Side-chain swaps in a minibinder against a putative quinol monooxygenase

The target is a putative quinol monooxygenase from Actinomycetes, possibly a single domain of the protein. Its site combines a helical face, a hydrophobic loop and an adjoining strand. The binder is a 64-residue minibinder that meets it with two helices.

Target sequence: MLTAILDLSLRPDDLEASLATLREILVDTRAFPGCAGVEVLVDTTDPTHVVVFERWDSDEADAAYRAWRAGEGASGLGDLLAAPPTLTRFHTVD

Starting binder: SKEMERAVRSIFKELEAILMYLIYMPPKTKEELKEAAKEAYKALLALQLAFDKAMEEEEKKENQ

Structure prediction before any mutation:
């Protein structure tokens, strides 16, 4: 089980539309083989700071998903962002 | 060594951040640069998996 934390800084113009677009992008994420779940978290002190909390069945599933987004599965995520995204991966220890 | 492994993983993390920047955030980007970054990212992902597998195999041998 792998947890991936995608840290986003959204453009501040029309955050509701940006969150709606993000949800649309994540439909394919949730459906991708080996995805065990996705949660979208909004920072309580900064509404432009959004974290996408992802669970993957394996390191291979996570890597395949990232590779897919870099190719055939390209999305409009970059259009929503004010700064580069950060991705950090964790294994659960309990 | 565990210190060398940590150093290699730190380099992988920094390189992934650079490639994600080139893929997602170049304002008024050159498409050639973006496409090159996408190809490099696919290669990096494969290298990370191969490195992880090699490190797991070494750990299993040490624990036997």

Initially, the binder's first helix lies against target Leu77, Gly78, the Leu81–Pro85 loop, and Leu87 and Arg89 of the strand. Its second helix follows the target's helical face from Asp59 to Ala70. All structures and changes in binding come from calculation, not from experiment. Every swap is in the binder, and each variant is built on and compared with the reference, the best design so far.

(1) Tyr21Asn, Tyr24Thr and Lys38Ile together give a large predicted loss. In the reference, Tyr21 rests on target Pro84, Tyr24 covers Leu77, Gly78 and Pro85, and Lys38 meets Ala70. The variant cannot be placed reliably, plausibly because small polar groups cannot replace two rings on a nonpolar surface.

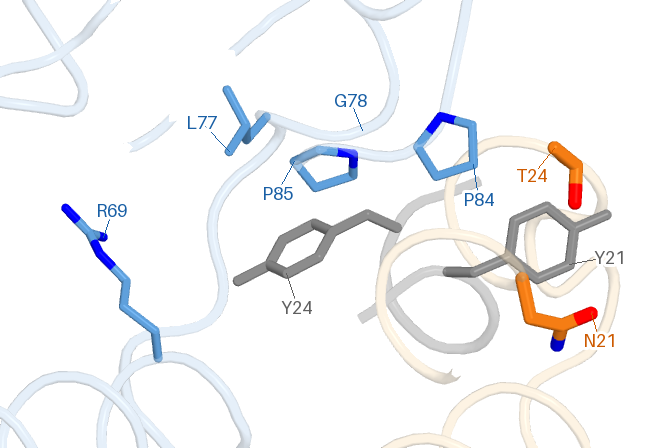
Tyr24Thr and Tyr21Asn, overlaid on the reference pose near target Leu77, Gly78, Pro84 and Pro85, with old side chains gray, new ones orange and target residues blue. Each close-up shows one of several predicted models, with close polar atoms joined by dashes; only those that persist from model to model count as bonds in the text.

(2) Gln48Met with Asp52Asn is disfavored by the calculation. Position 48 only grazes target Arg89, before and after. Asn52 removes a negative charge beside target Asp59 but hardly reaches that residue. Relieving repulsion would ordinarily help, so the contacts leave this loss unexplained.

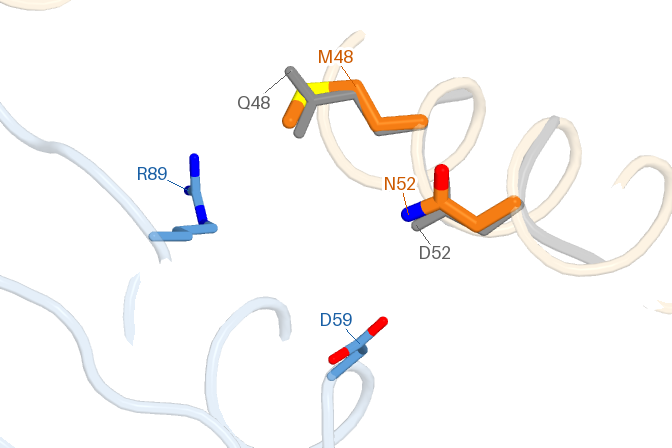
Asp52Asn and Gln48Met with target Asp59 and Arg89.

(3) Met20Phe, Asp52Asn and Asn63Gln make a variant that is more likely to bind, by the model, and it becomes the reference. Phe20 keeps methionine's contacts with target Pro85 and Leu87, where a broad, rigid ring may fit better. Asn52 again removes the like charge near target Asp59, binder position 63 has no lasting contact, and Leu45 loses target Ala63. Phe20 is an appealing explanation but is not tested alone.

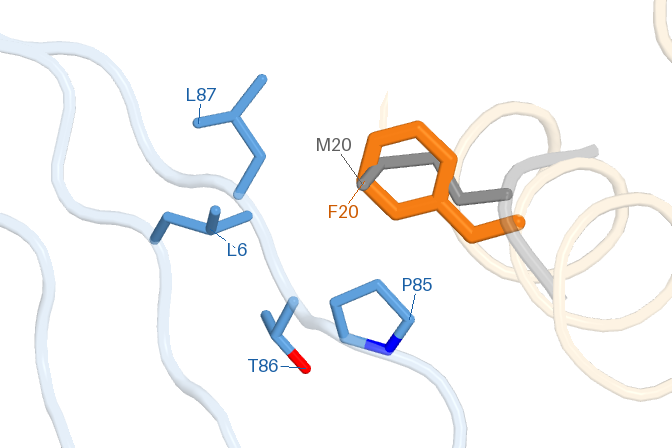
Met20Phe with target Leu6, Pro85, Thr86 and Leu87.

(4) Met25Ile with Leu49Ile brings a predicted loss. Ile25 retains target Leu81, Ala83 and Pro84 but gives up Ala82. Ile49 still meets target Asp59, Glu60 and Ala63, and Leu45 regains Ala63. With contacts so similar, the cost may lie in shape, since isoleucine branches close to the backbone.

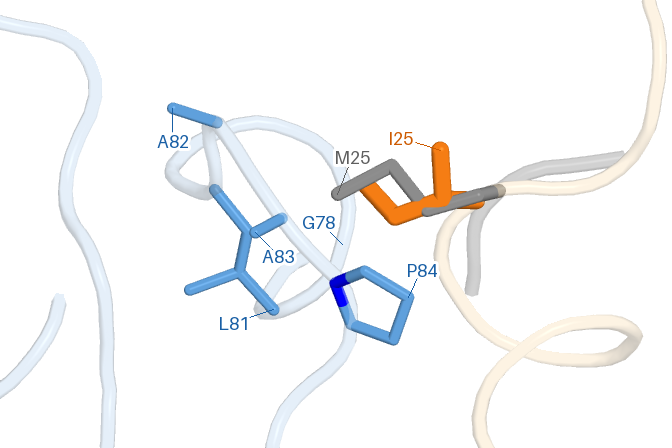
Met25Ile with target Leu81, Ala82, Ala83 and Pro84.

(5) Lys42Leu and Leu45Asn are strongly disfavored by the calculation. Leu42 keeps target Ala67 but loses Ala70. Leu45 lies against target Arg66 and Ala67, whereas Asn45 touches Ala63 and hydrogen-bonds to its backbone. The new bond probably does not repay the lost hydrophobic cover.

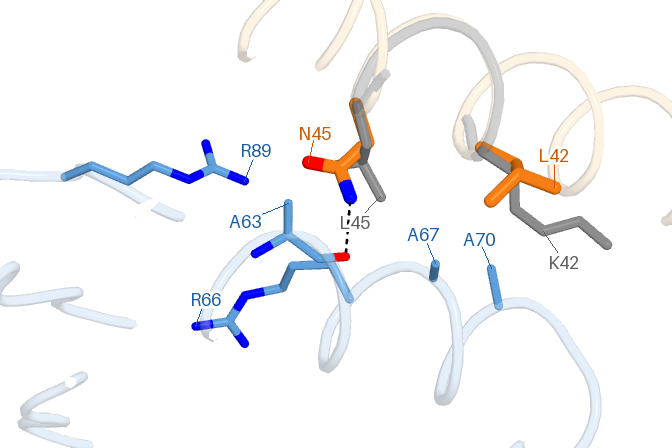
Leu45Asn and Lys42Leu with target Ala63, Arg66, Ala67 and Ala70.

(6) With Phe20Leu and Leu45Lys, the binder is much less likely to bind, by the model. No dependable pose remains. The swaps remove the ring from target Pro85 and Leu87 and put a positive charge where leucine meets target Arg66 and Ala67. Either could be costly.

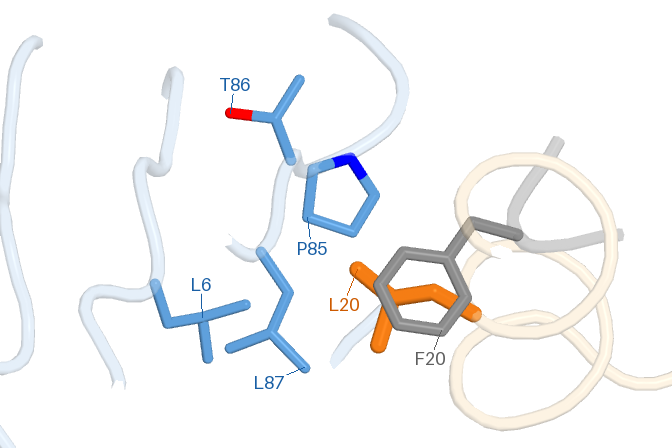
Phe20Leu with target Pro85, Thr86 and Leu87.

(7) Tyr24Phe with Leu45Ala produces a large predicted loss. The binder's placement becomes uncertain. Phenylalanine keeps the ring that lies on target Leu77, Gly78 and Pro85, dropping only the hydroxyl, while alanine removes most of the side chain facing Arg66 and Ala67. The latter looks more disruptive, though the effects are not separated.

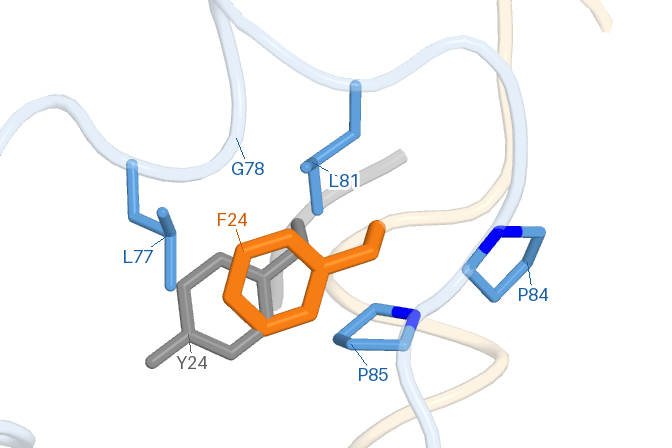
Tyr24Phe with target Leu77, Gly78 and Pro85.

(8) The calculation strongly disfavors Glu16Pro, Phe20Arg and Leu45Asp. It finds no trustworthy arrangement for the complex. Proline cannot form Glu16's salt bridge to target Arg89 and tends to break helices. The other swaps put charges on patches that suit nonpolar groups, at target Pro85 and Leu87 and around Ala67.

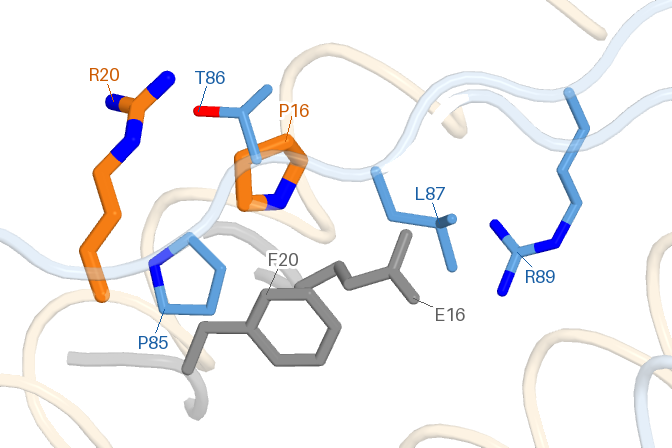
Phe20Arg and Glu16Pro, overlaid on the reference pose near target Pro85, Leu87 and Arg89.

(9) Glu16Arg and Met25Leu also incur a large predicted loss. The pose is again unresolved. Arg16 would face target Arg89 with a like charge in place of a salt bridge, a probable cause. Leucine may also follow the target's Leu81–Pro84 stretch less well than flexible methionine.

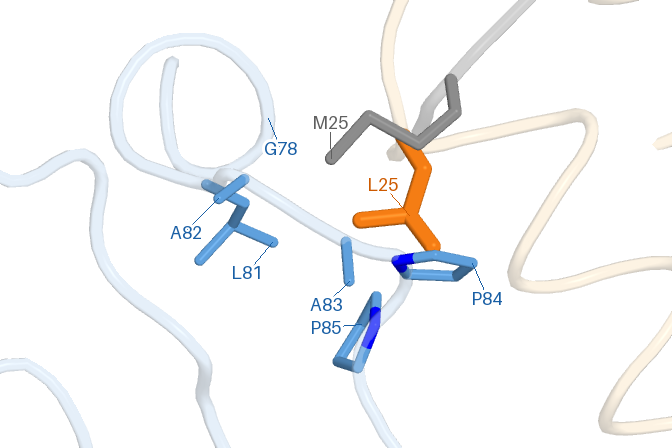
Met25Leu, overlaid on the reference pose near target Leu81, Ala82, Ala83 and Pro84.

(10) Tyr24Val, Lys38Ile and Leu45Gln leave the design far less likely to bind, by the model. It has no well-defined pose. Valine offers little of tyrosine's surface to target Leu77, Gly78 and Pro85, and glutamine brings a polar tip to Arg66 and Ala67. These swaps obscure any effect of Ile38, whose predecessor touches target Ala70.

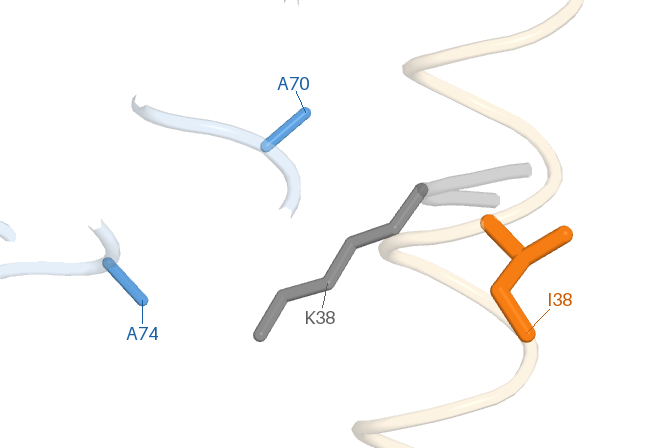
Lys38Ile, overlaid on the reference pose near target Ala70 and Ala74.

(11) Pro26Leu with Glu56Gln is favored by the calculation and is carried into the new reference. Position 26, in the binder's loop, makes no persistent target contact either way. Gln56 makes none either, but it removes another negative charge near target Asp59. Reduced repulsion may explain the gain, although an indirect effect of the loop swap is possible. Met25 loses target Ala82, so that contact appears dispensable.

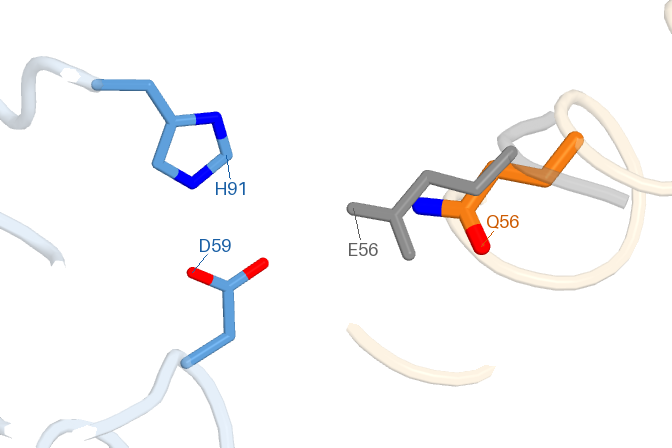
Glu56Gln with target Asp59 and His91.

(12) Met4Leu and Lys42Val leave predicted binding essentially unchanged, and neither is kept. Position 4 has no stable target contact. Val42 holds target Ala67 and releases Ala70. This tolerance suggests that Leu45Asn accounts for most of the loss in variant 5.

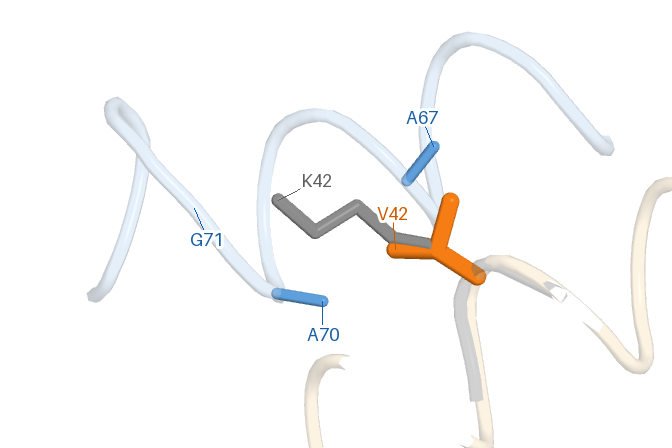
Lys42Val with target Ala67, Ala70 and Gly71.

(13) Gln48Met with Lys53His yields a predicted gain, and both swaps join the reference. Met48, like glutamine, only brushes target Arg89. His53 lightly touches target Glu60, where lysine had no lasting contact, and Asn52 now hydrogen-bonds to target Asp59. That bond may contribute. Because Gln48Met also appears in the disfavored variant 2, it cannot be called helpful by itself.

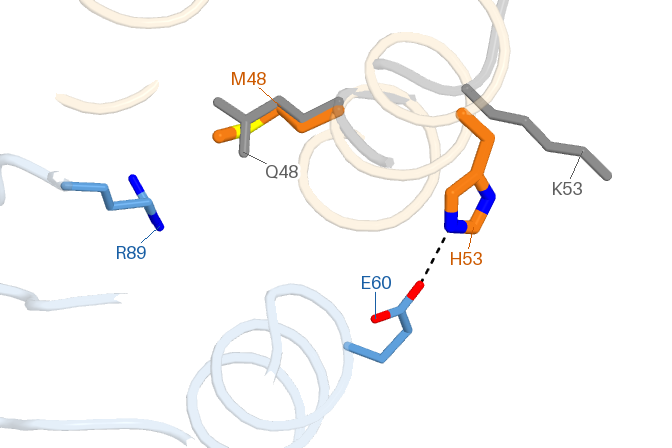
Lys53His and Gln48Met with target Glu60 and Arg89.

(14) Met25Val with Leu49His is much less likely to bind, by the model. The binder adopts a different pose. Position 25 leaves target Leu81, Ala83 and Pro84 for Arg66, and position 49 leaves Asp59, Glu60 and Ala63 for Arg11. A shorter side chain on one helix and a polar ring on the other seem unable to hold the original arrangement.

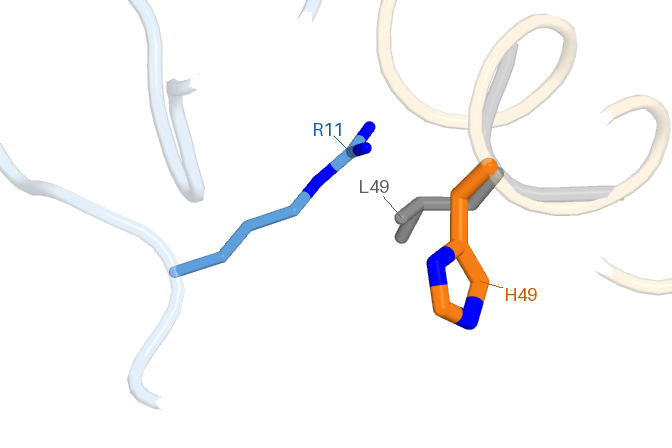
Leu49His with target Arg11, the old binder superimposed on the new pose.

(15) Glu16Asp and Met48Arg lead to a large predicted loss. Asp16 keeps the salt bridge to target Arg89 but lacks the contact with Leu87 that the longer Glu16 makes in the current reference. Arg48 presses against target Arg89, bringing two positive charges together. Repulsion and shortened reach may both matter.

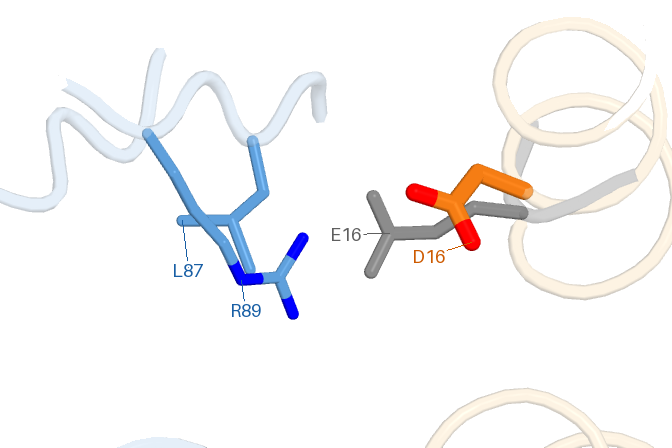
Glu16Asp with target Leu87 and Arg89.

(16) The calculation disfavors Lys42Ala with Leu49Val. Ala42 loses target Ala67, lysine's remaining partner in this reference. Val49 retains target Glu60 but not Asp59 or Ala63. Tyr24 gains target Leu81, which apparently does not offset the thinner contact along the second helix.

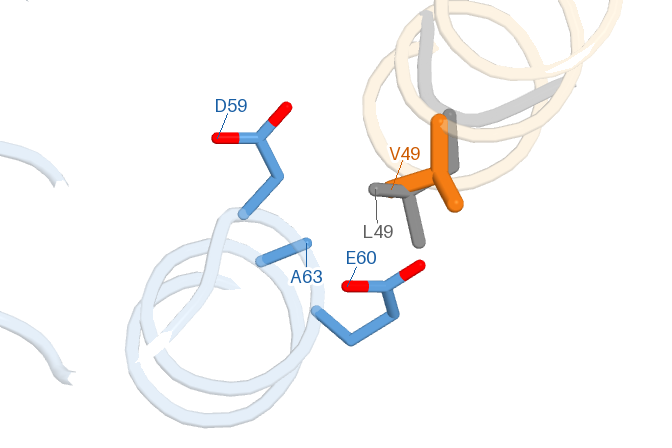
Leu49Val with target Asp59, Glu60 and Ala63.

(17) Phe20Pro, Tyr21Gly and Lys42Arg are heavily disfavored by the calculation. No reliable complex emerges. The rings covering target Pro84, Pro85 and Leu87 are gone, and adjacent proline and glycine probably destabilize the first helix. Little can be concluded about arginine opposite target Ala67.

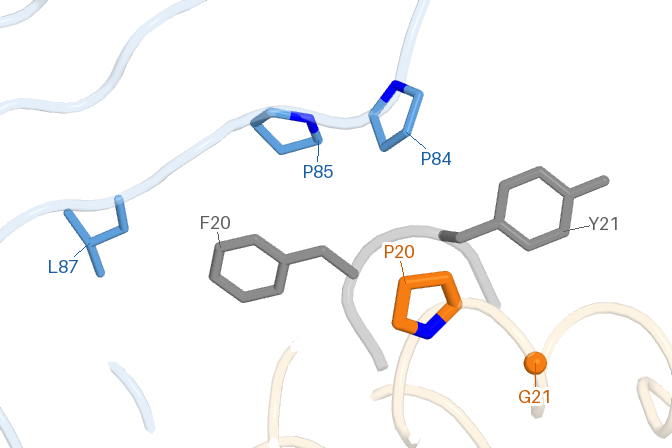
Phe20Pro and Tyr21Gly, overlaid on the reference pose near target Pro84, Pro85 and Leu87.

(18) For Phe20Val with Leu45Val, the predicted loss is large. Val20 keeps target Pro85 but loses Leu87. Of the reference's contacts at position 45, target Ala63, Arg66 and Ala67, valine keeps only Ala63. Elsewhere, Glu16 loses target Leu87, Leu49 loses Ala63, and Asn52 loses its hydrogen bond to Asp59. Both positions seem to need size as well as hydrophobicity.

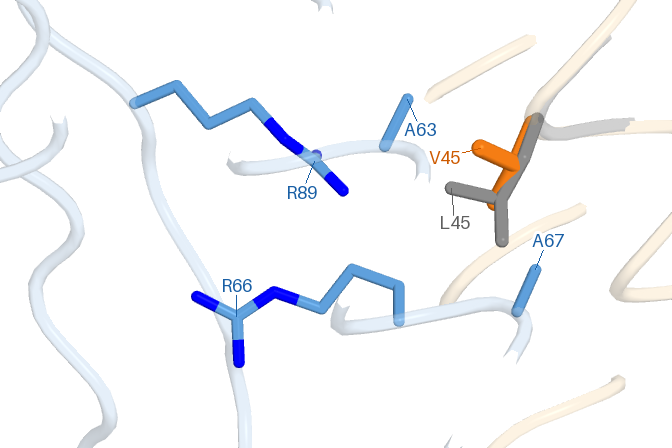
Leu45Val with target Ala63, Arg66 and Ala67.

The best design overall is variant 13, carrying Met20Phe, Pro26Leu, Gln48Met, Asp52Asn, Lys53His, Glu56Gln and Asn63Gln. It shows a large predicted gain over the start, and its interface is modelled with confidence.

Final binder: SKEMERAVRSIFKELEAILFYLIYMLPKTKEELKEAAKEAYKALLALMLAFNHAMQEEEKKEQQ

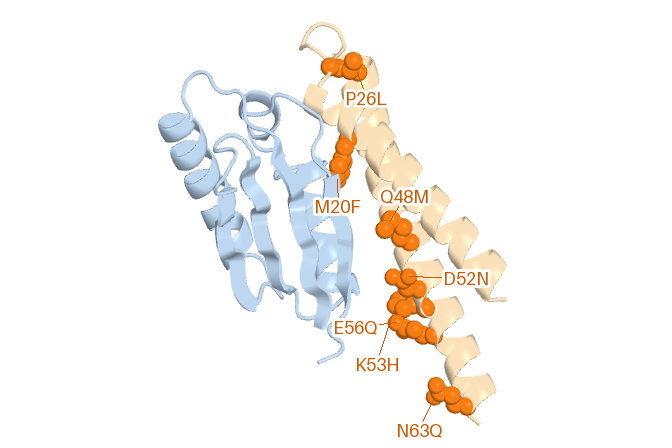
The final complex, with the target pale blue, the binder pale orange and side chains that differ from the start as orange spheres.

Since all swaps come in groups, preferences at single positions are inferences. On the binder's first helix, the predictions favor large side chains over the target's hydrophobic loop and strand: Phe20 on Pro85 and Leu87, Tyr21 on Pro84, Tyr24 on Leu77, Gly78 and Pro85, and flexible Met25 on Leu81, Ala83 and Pro84. Beside them, Glu16 provides both a negative charge for target Arg89 and the length to reach Leu87.

On the second helix, they favor leucine at 45, against target Ala63, Arg66 and Ala67, and at 49, against Asp59, Glu60 and Ala63. Every variant replacing either leucine fares worse. Position 42 appears to accept lysine or valine, both of which reach target Ala67. Lys38 and the untested Tyr41 cover target Ala70 and Arg66, respectively. Near target Asp59, the best design has neutral amides in place of acids at 52 and 56, although removing the charge at 52 does not guarantee a gain.

The predictions argue against positive charge facing target Arg89, against small or polar replacements at the hydrophobic contacts, and against proline or glycine within the first helix.